User: The target is a DUF1795 domain-containing protein from Alphaproteobacteria.

Target sequence: MYALQEGHLDLPTDWEDQSVNVFAPPGAKSQGLSLVVTREPLPPATDIRAYAEAEVKRMGKELKAFSLLARHPLEIGDQTIEAYEVRWKSDKGLVHQLLAAVEANGRALIFTATKPVDMAPALRDRLLAVIQSFRKA

Starting binder sequence: MKDVAEEYRRFLRIFPFLLPYVPEAIEEMGLEEKTIEELEELAEKYEDKDPTLKFAIIAVLYEKKQRQ

A model of the two together, with the target as the first chain:
Amino acid sequence: MYALQEGHLDLPTDWEDQSVNVFAPPGAKSQGLSLVVTREPLPPATDIRAYAEAEVKRMGKELKAFSLLARHPLEIGDQTIEAYEVRWKSDKGLVHQLLAAVEANGRALIFTATKPVDMAPALRDRLLAVIQSFRKA
Amino acid sequence: MKDVAEEYRRFLRIFPFLLPYVPEAIEEMGLEEKTIEELEELAEKYEDKDPTLKFAIIAVLYEKKQRQ
């Protein structure tokens, strides 16, 4: 039995859940403002904090004019992790993002909040609070 | 060789604002008509250059590999 927000499905037991969650404000004119949740396998003996730090370093190697603006400690359930506040330059302009990874059921659950222009501190703090509200089922 | 599904998910979370431009890039470059091998070669050529085009290549690769 697979649960959706709207109900349940009886999926074949060997099918993998390949879901990506995308959330955005309703009716908002702010193009690109979003929270995206992805799931990746977490390699054995890899601590989730090291996993997130490696990903931020990889982004710094790949993205133009990448800057790590801040590390924000978050308490998510019984985990202490850091959300990484980053900024870089796309062909469409400046991109401001928050990246946080949490271990859940042997996976890296990766939260990425994006605004394609500077993220005001009040918005950043609200998005950090959303990420910090995560609780394992 | 690389996990295309992982790369596709990385593009979705890093470049969500480029997603609306991906269908046009797919059509303009004829990506759906290319083989997996041709697409893999293109993805390596454009590794660090045009993220919209690379997103489009990865999206088509992901779809084609799902059908194998």
């Amino acid at each position: 039995m697979y649960a959706l927000q709207e109900g349940h499905l009886d999926l074949p037991t060997d099918w993998e859940d390949q879901s990506v969650n995308v959330f955005a404000p309703p009716g908002a004119k702010s193009q690109g403002l979003s929270l995206v949740v992805t799931r990746e396998p977490l390699p054995p003996a890899t601590d989730i904090r090291a996993y997130a730090e490696a990903e931020v370093k990889r982004m710094g190697k790949e993205l133009k004019a990448f800057s790590l603006l801040a590390r924000h400690p978050l308490e998510i359930g019984d985990q202490t992790i850091e959300a990484y506040e980053v900024r870089w330059k796309s062909d469409k302009g400046l991109v401001h993002q928050l990246l946080a990874a949490v271990e859940a059921n042997g996976r890296a659950l990766i939260f990425t909040a994006t605004k394609p222009v500077d993220m005001a501190p009040a918005l950043r703090d609200r998005l950090l609070a959303v990420i910090q509200s995560f609780r394992k089922a | 060789m690389k996990d295309v599904a992982e790369e596709y998910r990385r593009f979705l979370r890093i470049f969500p604002f480029l997603l609306p431009y991906v269908p046009e890039a797919i059509e303009e470059m004829g990506l759906e008509e290319k083989t997996i091998e041709e697409l893999e070669e293109l993805a390596e050529k454009y590794e660090d250059k045009d993220p919209t085009l690379k997103f489009a290549i990865i999206a088509v690769l992901y779809e084609k590999k799902q059908r194998q």

Expert: All structures and binding outcomes here are computed predictions, not measurements.

User: The first trial gives the binder alanine in place of Phe11, isoleucine in place of Glu47 and arginine in place of Gln66. Does that reduce affinity?

Expert: No, predicted affinity increases, and this becomes the baseline. Position 11 makes no lasting target contact either way, Ile47 grazes target Glu62, and Arg66 gives up a hydrogen bond to target Gln18. Removing an acid near Glu62 may help, but no swap is tested alone.

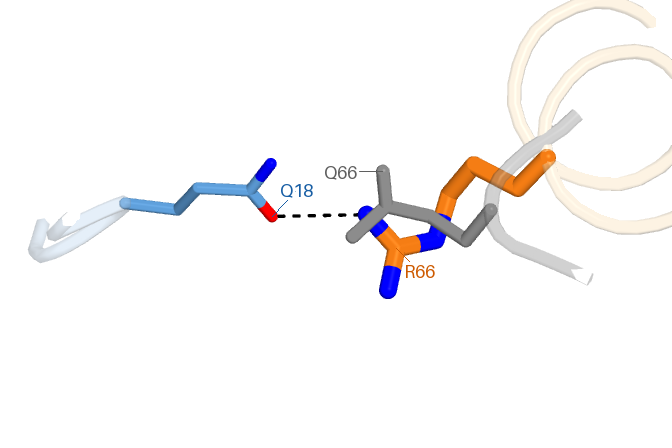
Arginine in place of Gln66 near target Gln18, with the old side chain gray, the new one orange and target residues blue. Dashes in these pictures mark polar contacts in a single prediction; the discussion ignores those that don't recur across predictions.

User: With lysine in place of Glu6, isoleucine in place of Thr52 and leucine in place of Arg66, is the binder stronger or weaker?

Expert: Weaker, by prediction, so the baseline stays. Lys6 removes a like-charge pairing with target Glu40, and position 66 remains out of contact. Ile52, in the third helix, lacks the hydroxyl to keep threonine's hydrogen bond with target Asp91, a plausible cost. Binder Tyr62 also loses its bond to target Gln18.

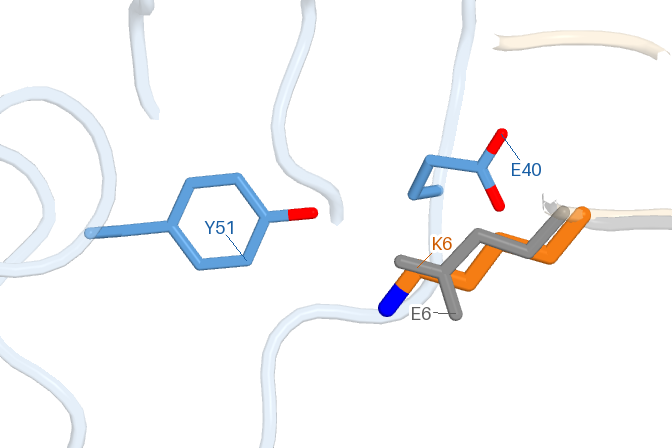
Lysine in place of Glu6, with target Glu40 and Tyr51.

User: Does asparagine in place of Asp50 bind more tightly or more loosely?

Expert: Neither; it is predicted to bind about as well, and is not kept. This loop aspartate lies near target Asp91, while neutral asparagine only brushes it. Any repulsion between the acids seems to cost little.

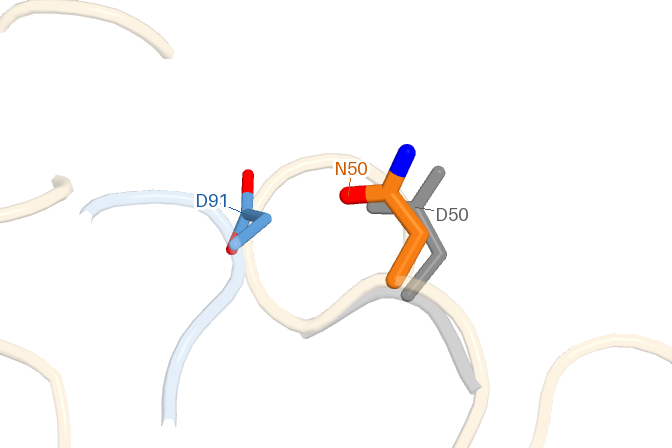
Asparagine in place of Asp50, with target Asp91.

User: Is a variant with alanine in place of Glu6, histidine in place of Pro16 and glycine in place of Asp48 stronger or weaker?

Expert: Stronger in the predictions, and all three carry forward. Ala6 takes an acid away from target Glu40. His16, in the first helix, keeps proline's contact with target Val36 and adds Val22 on the target's strands. Gly48, in the second helix, forms a backbone hydrogen bond with target Glu62, which aspartate only grazed. Any of these could contribute.

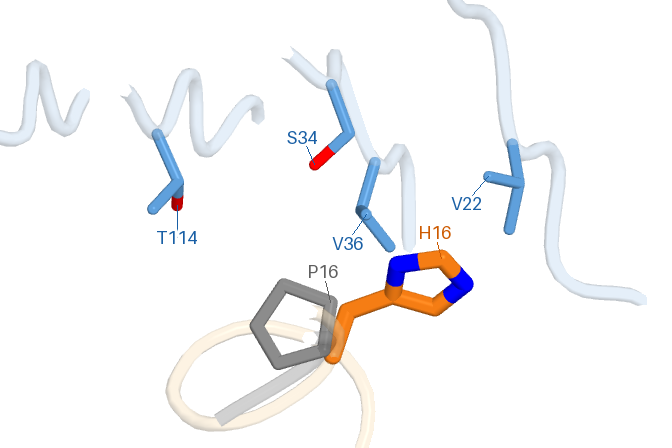
Histidine in place of Pro16, with target Val22, Ser34, Val36 and Thr114.

User: Does affinity fall with tyrosine in place of Arg13, methionine in place of Phe15 and aspartate in place of Tyr21?

Expert: Yes, predicted affinity falls sharply, and no reliable pose emerges. In the baseline's first helix, Arg13 lies across target Val36, Thr38, Ile110 and Thr112 and forms a salt bridge with Glu55. Tyrosine cannot supply that charge. Phe15's fit against target Leu63 and Trp88, and Tyr21's against Lys92, are disturbed too, so the cause may be shared.

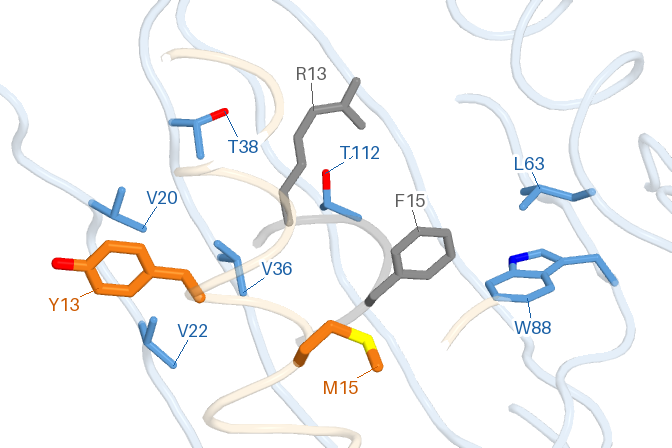
Tyrosine in place of Arg13 and methionine in place of Phe15, laid onto the earlier pose, with target residues including Val36, Thr38, Leu63 and Trp88.

User: Which describes aspartate in place of Glu7, methionine in place of Arg10 and glutamate in place of Lys54: stronger or weaker?

Expert: Far weaker, as modelled, with no trustworthy placement. All three original residues form salt bridges with a target helix: Glu7 with Arg58, Arg10 with Glu55 and Glu62, and Lys54 with Glu62. Shortening the first, neutralizing the second and reversing the third probably spoils that charge match.

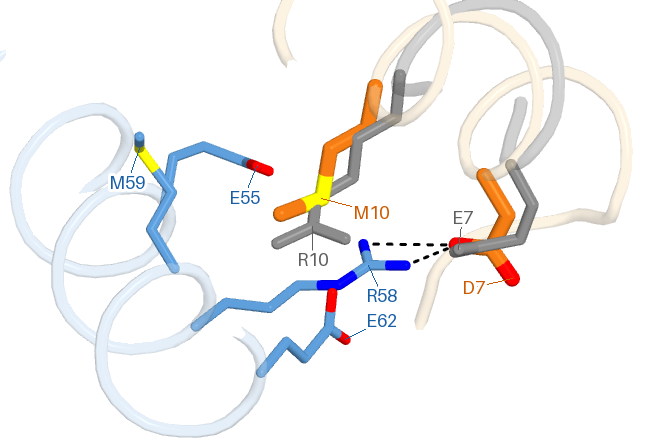
Methionine in place of Arg10 and aspartate in place of Glu7, with target Glu55, Arg58, Met59 and Glu62.

User: Does tyrosine in place of Phe15 tighten or loosen binding?

Expert: Neither; computed binding is about the same, and Phe15 stays. Both rings rest on target Leu63 and Trp88, so the added hydroxyl seems tolerated without offering anything.

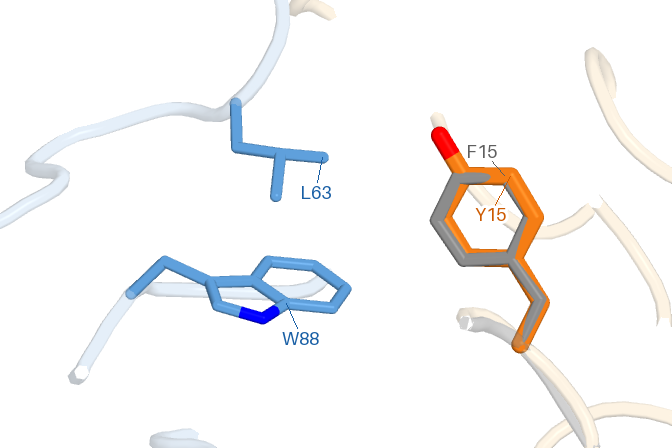
Tyrosine in place of Phe15, with target Leu63 and Trp88.

User: Is the binder stronger or weaker with serine in place of Arg13, asparagine in place of Gly48 and serine in place of Tyr62?

Expert: Much weaker by prediction, with no dependable pose. Serine is too short to cover the target's strands or reach Glu55 as Arg13 does. The other swaps put Gly48's backbone bond to target Glu62 and Tyr62's bond to target Gln18 at risk. Both variants lacking Arg13 fare badly, which suggests it matters without isolating it.

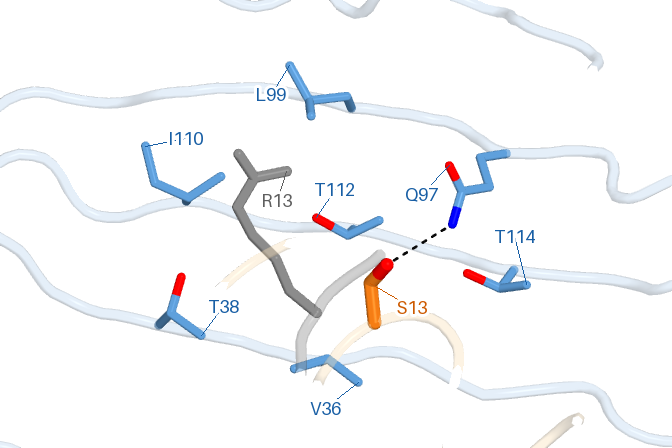
Serine in place of Arg13, with target residues including Val36, Thr38, Ile110 and Thr112.

User: Do leucine in place of Phe17, glutamine in place of Leu18 and histidine in place of Lys54 reduce affinity?

Expert: No, predicted affinity holds steady, and the baseline is unchanged. Leu17 keeps target Val95, Thr114 and Pro116, losing Trp88 and Ser90 but adding Gly32. The binder's new Gln18 trades packing on target Lys92 for hydrogen bonds to Ser90 and Asp91. His54 drops the salt bridge to target Glu62. Gains and losses may cancel.

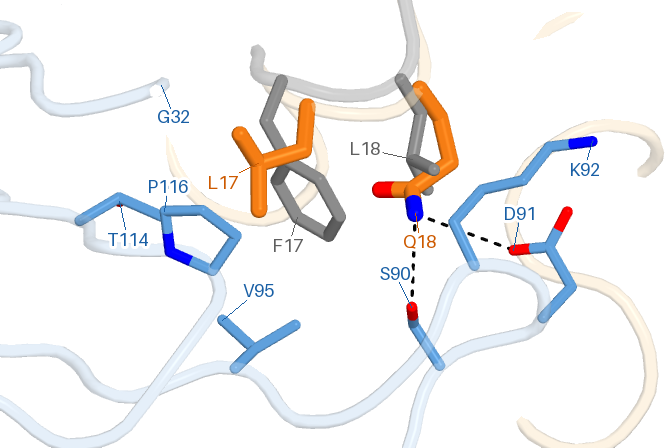
Leucine in place of Phe17 and glutamine in place of Leu18, with target residues including Ser90, Asp91, Val95 and Pro116.

User: What about glutamate in place of Arg9, alanine in place of Leu12 and glycine in place of Ile47: stronger or weaker?

Expert: Far weaker, the predictions say. Arg9, in the first helix, forms a salt bridge with target Glu40, and glutamate replaces it with a like charge that only skims nearby residues. Leu12 had little contact to lose and Ile47 nothing lasting, though glycine might loosen the second helix. The charge reversal is the likeliest cause.

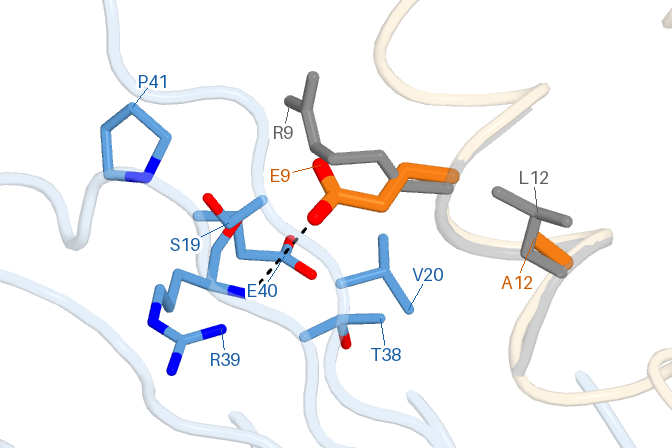
Glutamate in place of Arg9 and alanine in place of Leu12, with target residues including Val20, Thr38 and Glu40.

User: Does glutamine in place of Ala6 bind more tightly or more loosely?

Expert: Neither; modelled binding is level, and Ala6 remains. The longer side chain settles against target Glu40, while binder Ile14 loses contact with target Met59. More contact at position 6 brings no evident net benefit.

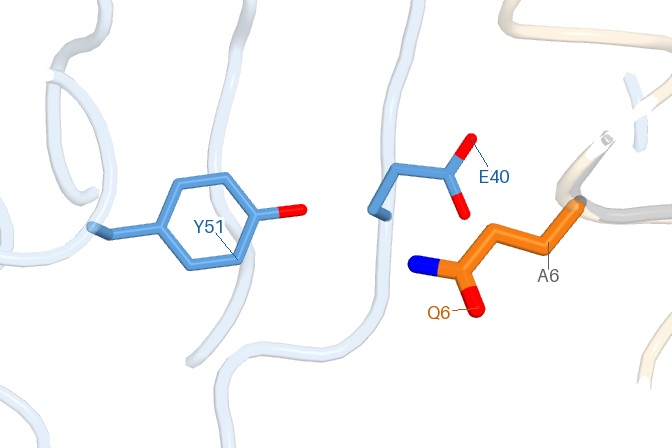
Glutamine in place of Ala6, with target Glu40 and Tyr51.

User: Is asparagine in place of Arg9 stronger or weaker than the baseline?

Expert: Weaker, as computed. Short, neutral asparagine loses the salt bridge to target Glu40 and just brushes Val20 and Thr38. Binder Lys54's bridge to target Glu62 also goes. This lone swap shows that the predictions favor arginine here, probably for its reach and charge.

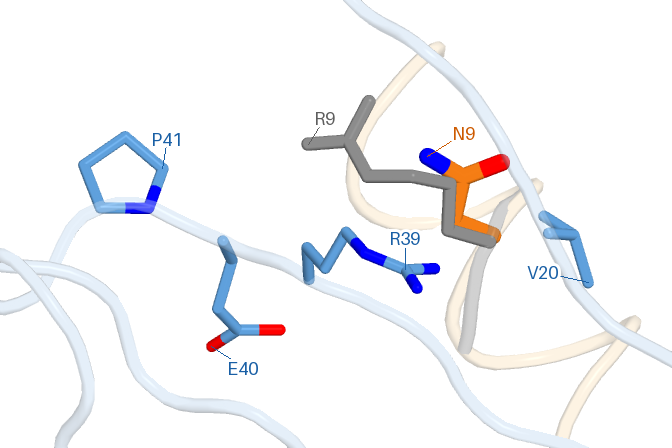
Asparagine in place of Arg9, with target Val20, Arg39, Glu40 and Pro41.

User: Does affinity drop with tyrosine in place of Arg9, valine in place of Asp50 and arginine in place of Pro51?

Expert: Yes, predicted affinity drops steeply. Tyr9 lies against target Val20 but forfeits the Glu40 bridge, and Val50 hardly meets target Asp91. At the start of the third helix, Arg51 exchanges proline's packing on target Trp88, Ser90 and Asp91 for hydrogen bonds to Glu62 and Asp91. These apparently fail to repay the losses.

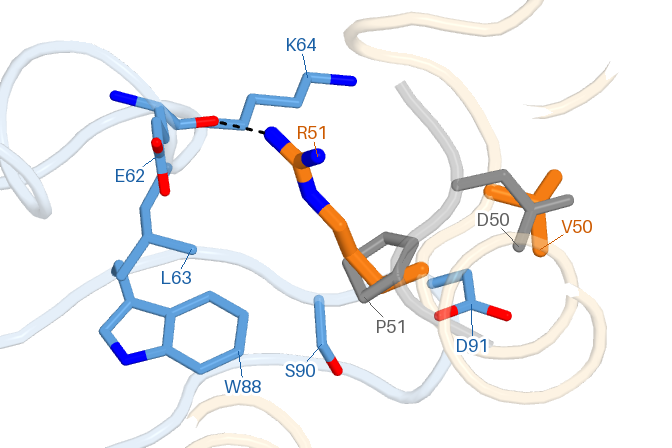
Arginine in place of Pro51 and valine in place of Asp50, with target residues including Glu62, Trp88, Ser90 and Asp91.

User: Does tyrosine in place of Lys54 make a stronger binder or a weaker one?

Expert: A stronger one, by prediction, and it becomes the baseline. Lysine's salt bridge from the third helix to target Glu62 disappears, and tyrosine makes no lasting target contact. The contacts do not explain the gain, but that bridge is evidently dispensable.

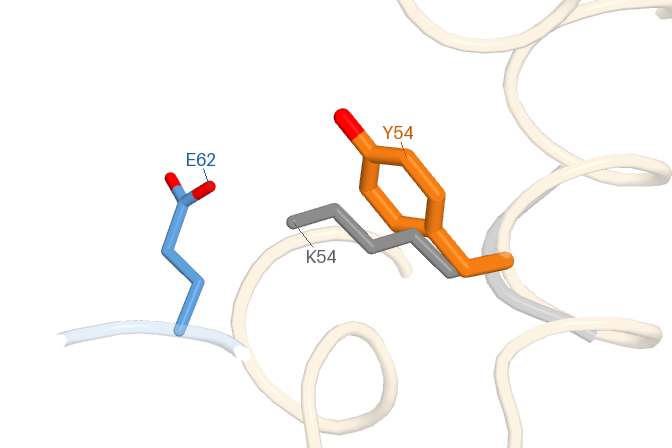
Tyrosine in place of Lys54, with target Glu62.

User: With arginine in place of Ile14, tyrosine in place of Phe15 and glutamate in place of Pro51, is binding tighter or looser?

Expert: Looser, as modelled. Arg14 keeps the backbone bond to target Gln97 and pairs with Glu62, but sits near Arg58, and binder Arg10 loses its own Glu62 bridge. Glu51 pairs with target Lys64 yet lies beside Asp91. Tyr15 keeps its packing and was harmless alone earlier, so suspicion falls on the new charges, each with a like-charged neighbor.

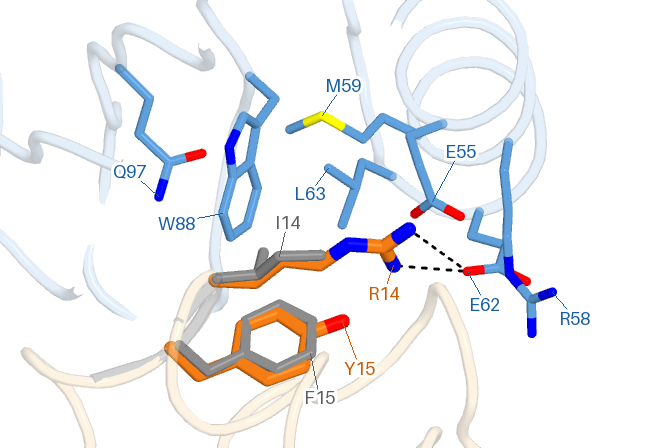
Arginine in place of Ile14 and tyrosine in place of Phe15, with target residues including Arg58, Glu62, Leu63 and Trp88.

User: Are lysine in place of Arg9, isoleucine in place of Leu12 and asparagine in place of Tyr62 stronger or weaker together?

Expert: Weaker in the predictions. Lys9 keeps the positive charge but bonds to target Gln18 instead of Glu40, so charge alone may not suffice. Ile12 stays marginal, and Asn62, in the third helix, loses tyrosine's hydrogen bond to target Gln18.

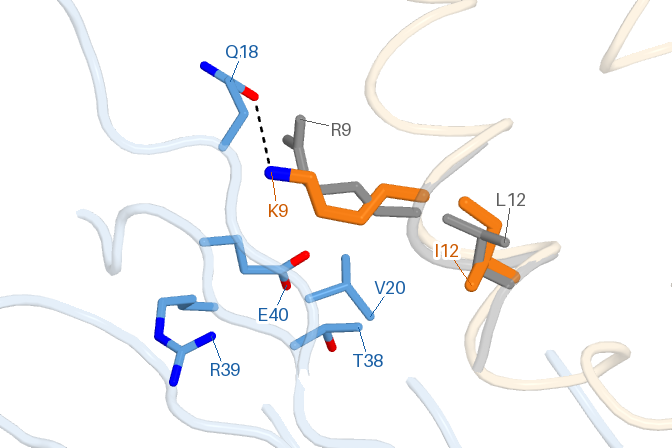
Lysine in place of Arg9 and isoleucine in place of Leu12, with target residues including Gln18, Val20 and Glu40.

User: Do isoleucine in place of His16, lysine in place of Asp50 and lysine in place of Thr52 reduce affinity?

Expert: Yes, predicted affinity decreases, and the baseline stands. Ile16 keeps target Val36 but loses Val22. Neither lysine forms a salt bridge with target Asp91: Lys50 only grazes it, and Lys52 keeps the backbone bond while losing threonine's side-chain bond. Either lost contact could matter.

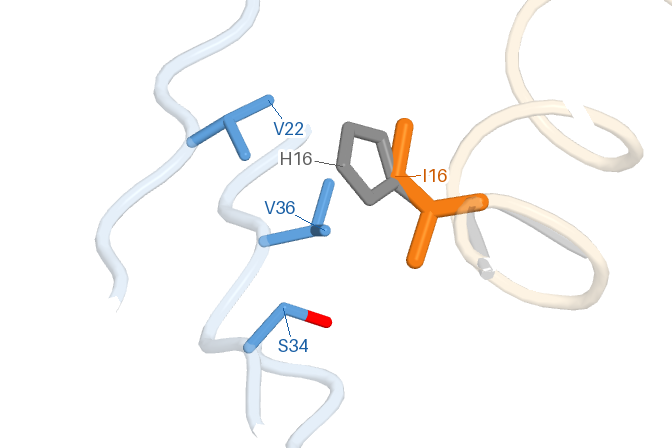
Isoleucine in place of His16, with target Val22, Ser34 and Val36.

User: Which design is best overall, and what does this target want?

Expert: The best carries Ala6, Ala11, His16, Ile47, Gly48, Tyr54 and Arg66. It is predicted to bind far better than the start, with a confidently modelled interface.

Final sequence: MKDVAAEYRRALRIFHFLLPYVPEAIEEMGLEEKTIEELEELAEKYIGKDPTLYFAIIAVLYEKKRRQ

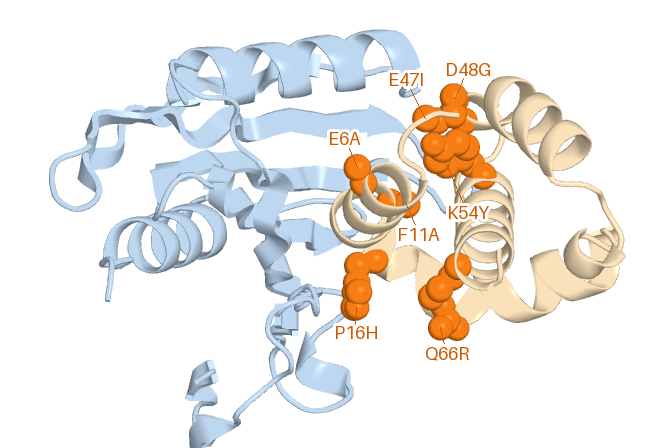
The final complex, target pale blue and binder pale orange, with side chains that differ from the start as orange spheres.

The predictions favor a first helix that matches the target's charges: Arg9 for target Glu40, Arg10 for Glu55 and Glu62, Arg13 for Glu55 and the strands beneath, and Glu7 for Arg58. Only Arg9 is tested alone. Further along, they favor an aromatic ring at 15 against target Leu63 and Trp88, histidine at 16 over Val22 and Val36, and a hydrophobic side chain at 17 against Val95 and Pro116.

In the third helix, the favored design keeps Pro51 and Thr52 against the target's Asp91 loop and Tyr62 bonded to target Gln18, and tyrosine beats lysine at 54. The predictions argue against replacing the first helix's arginines and, less firmly, against charges at 14 or 51 or losing the hydroxyl at 52. Judge a new salt bridge by its neighbors and by what it displaces.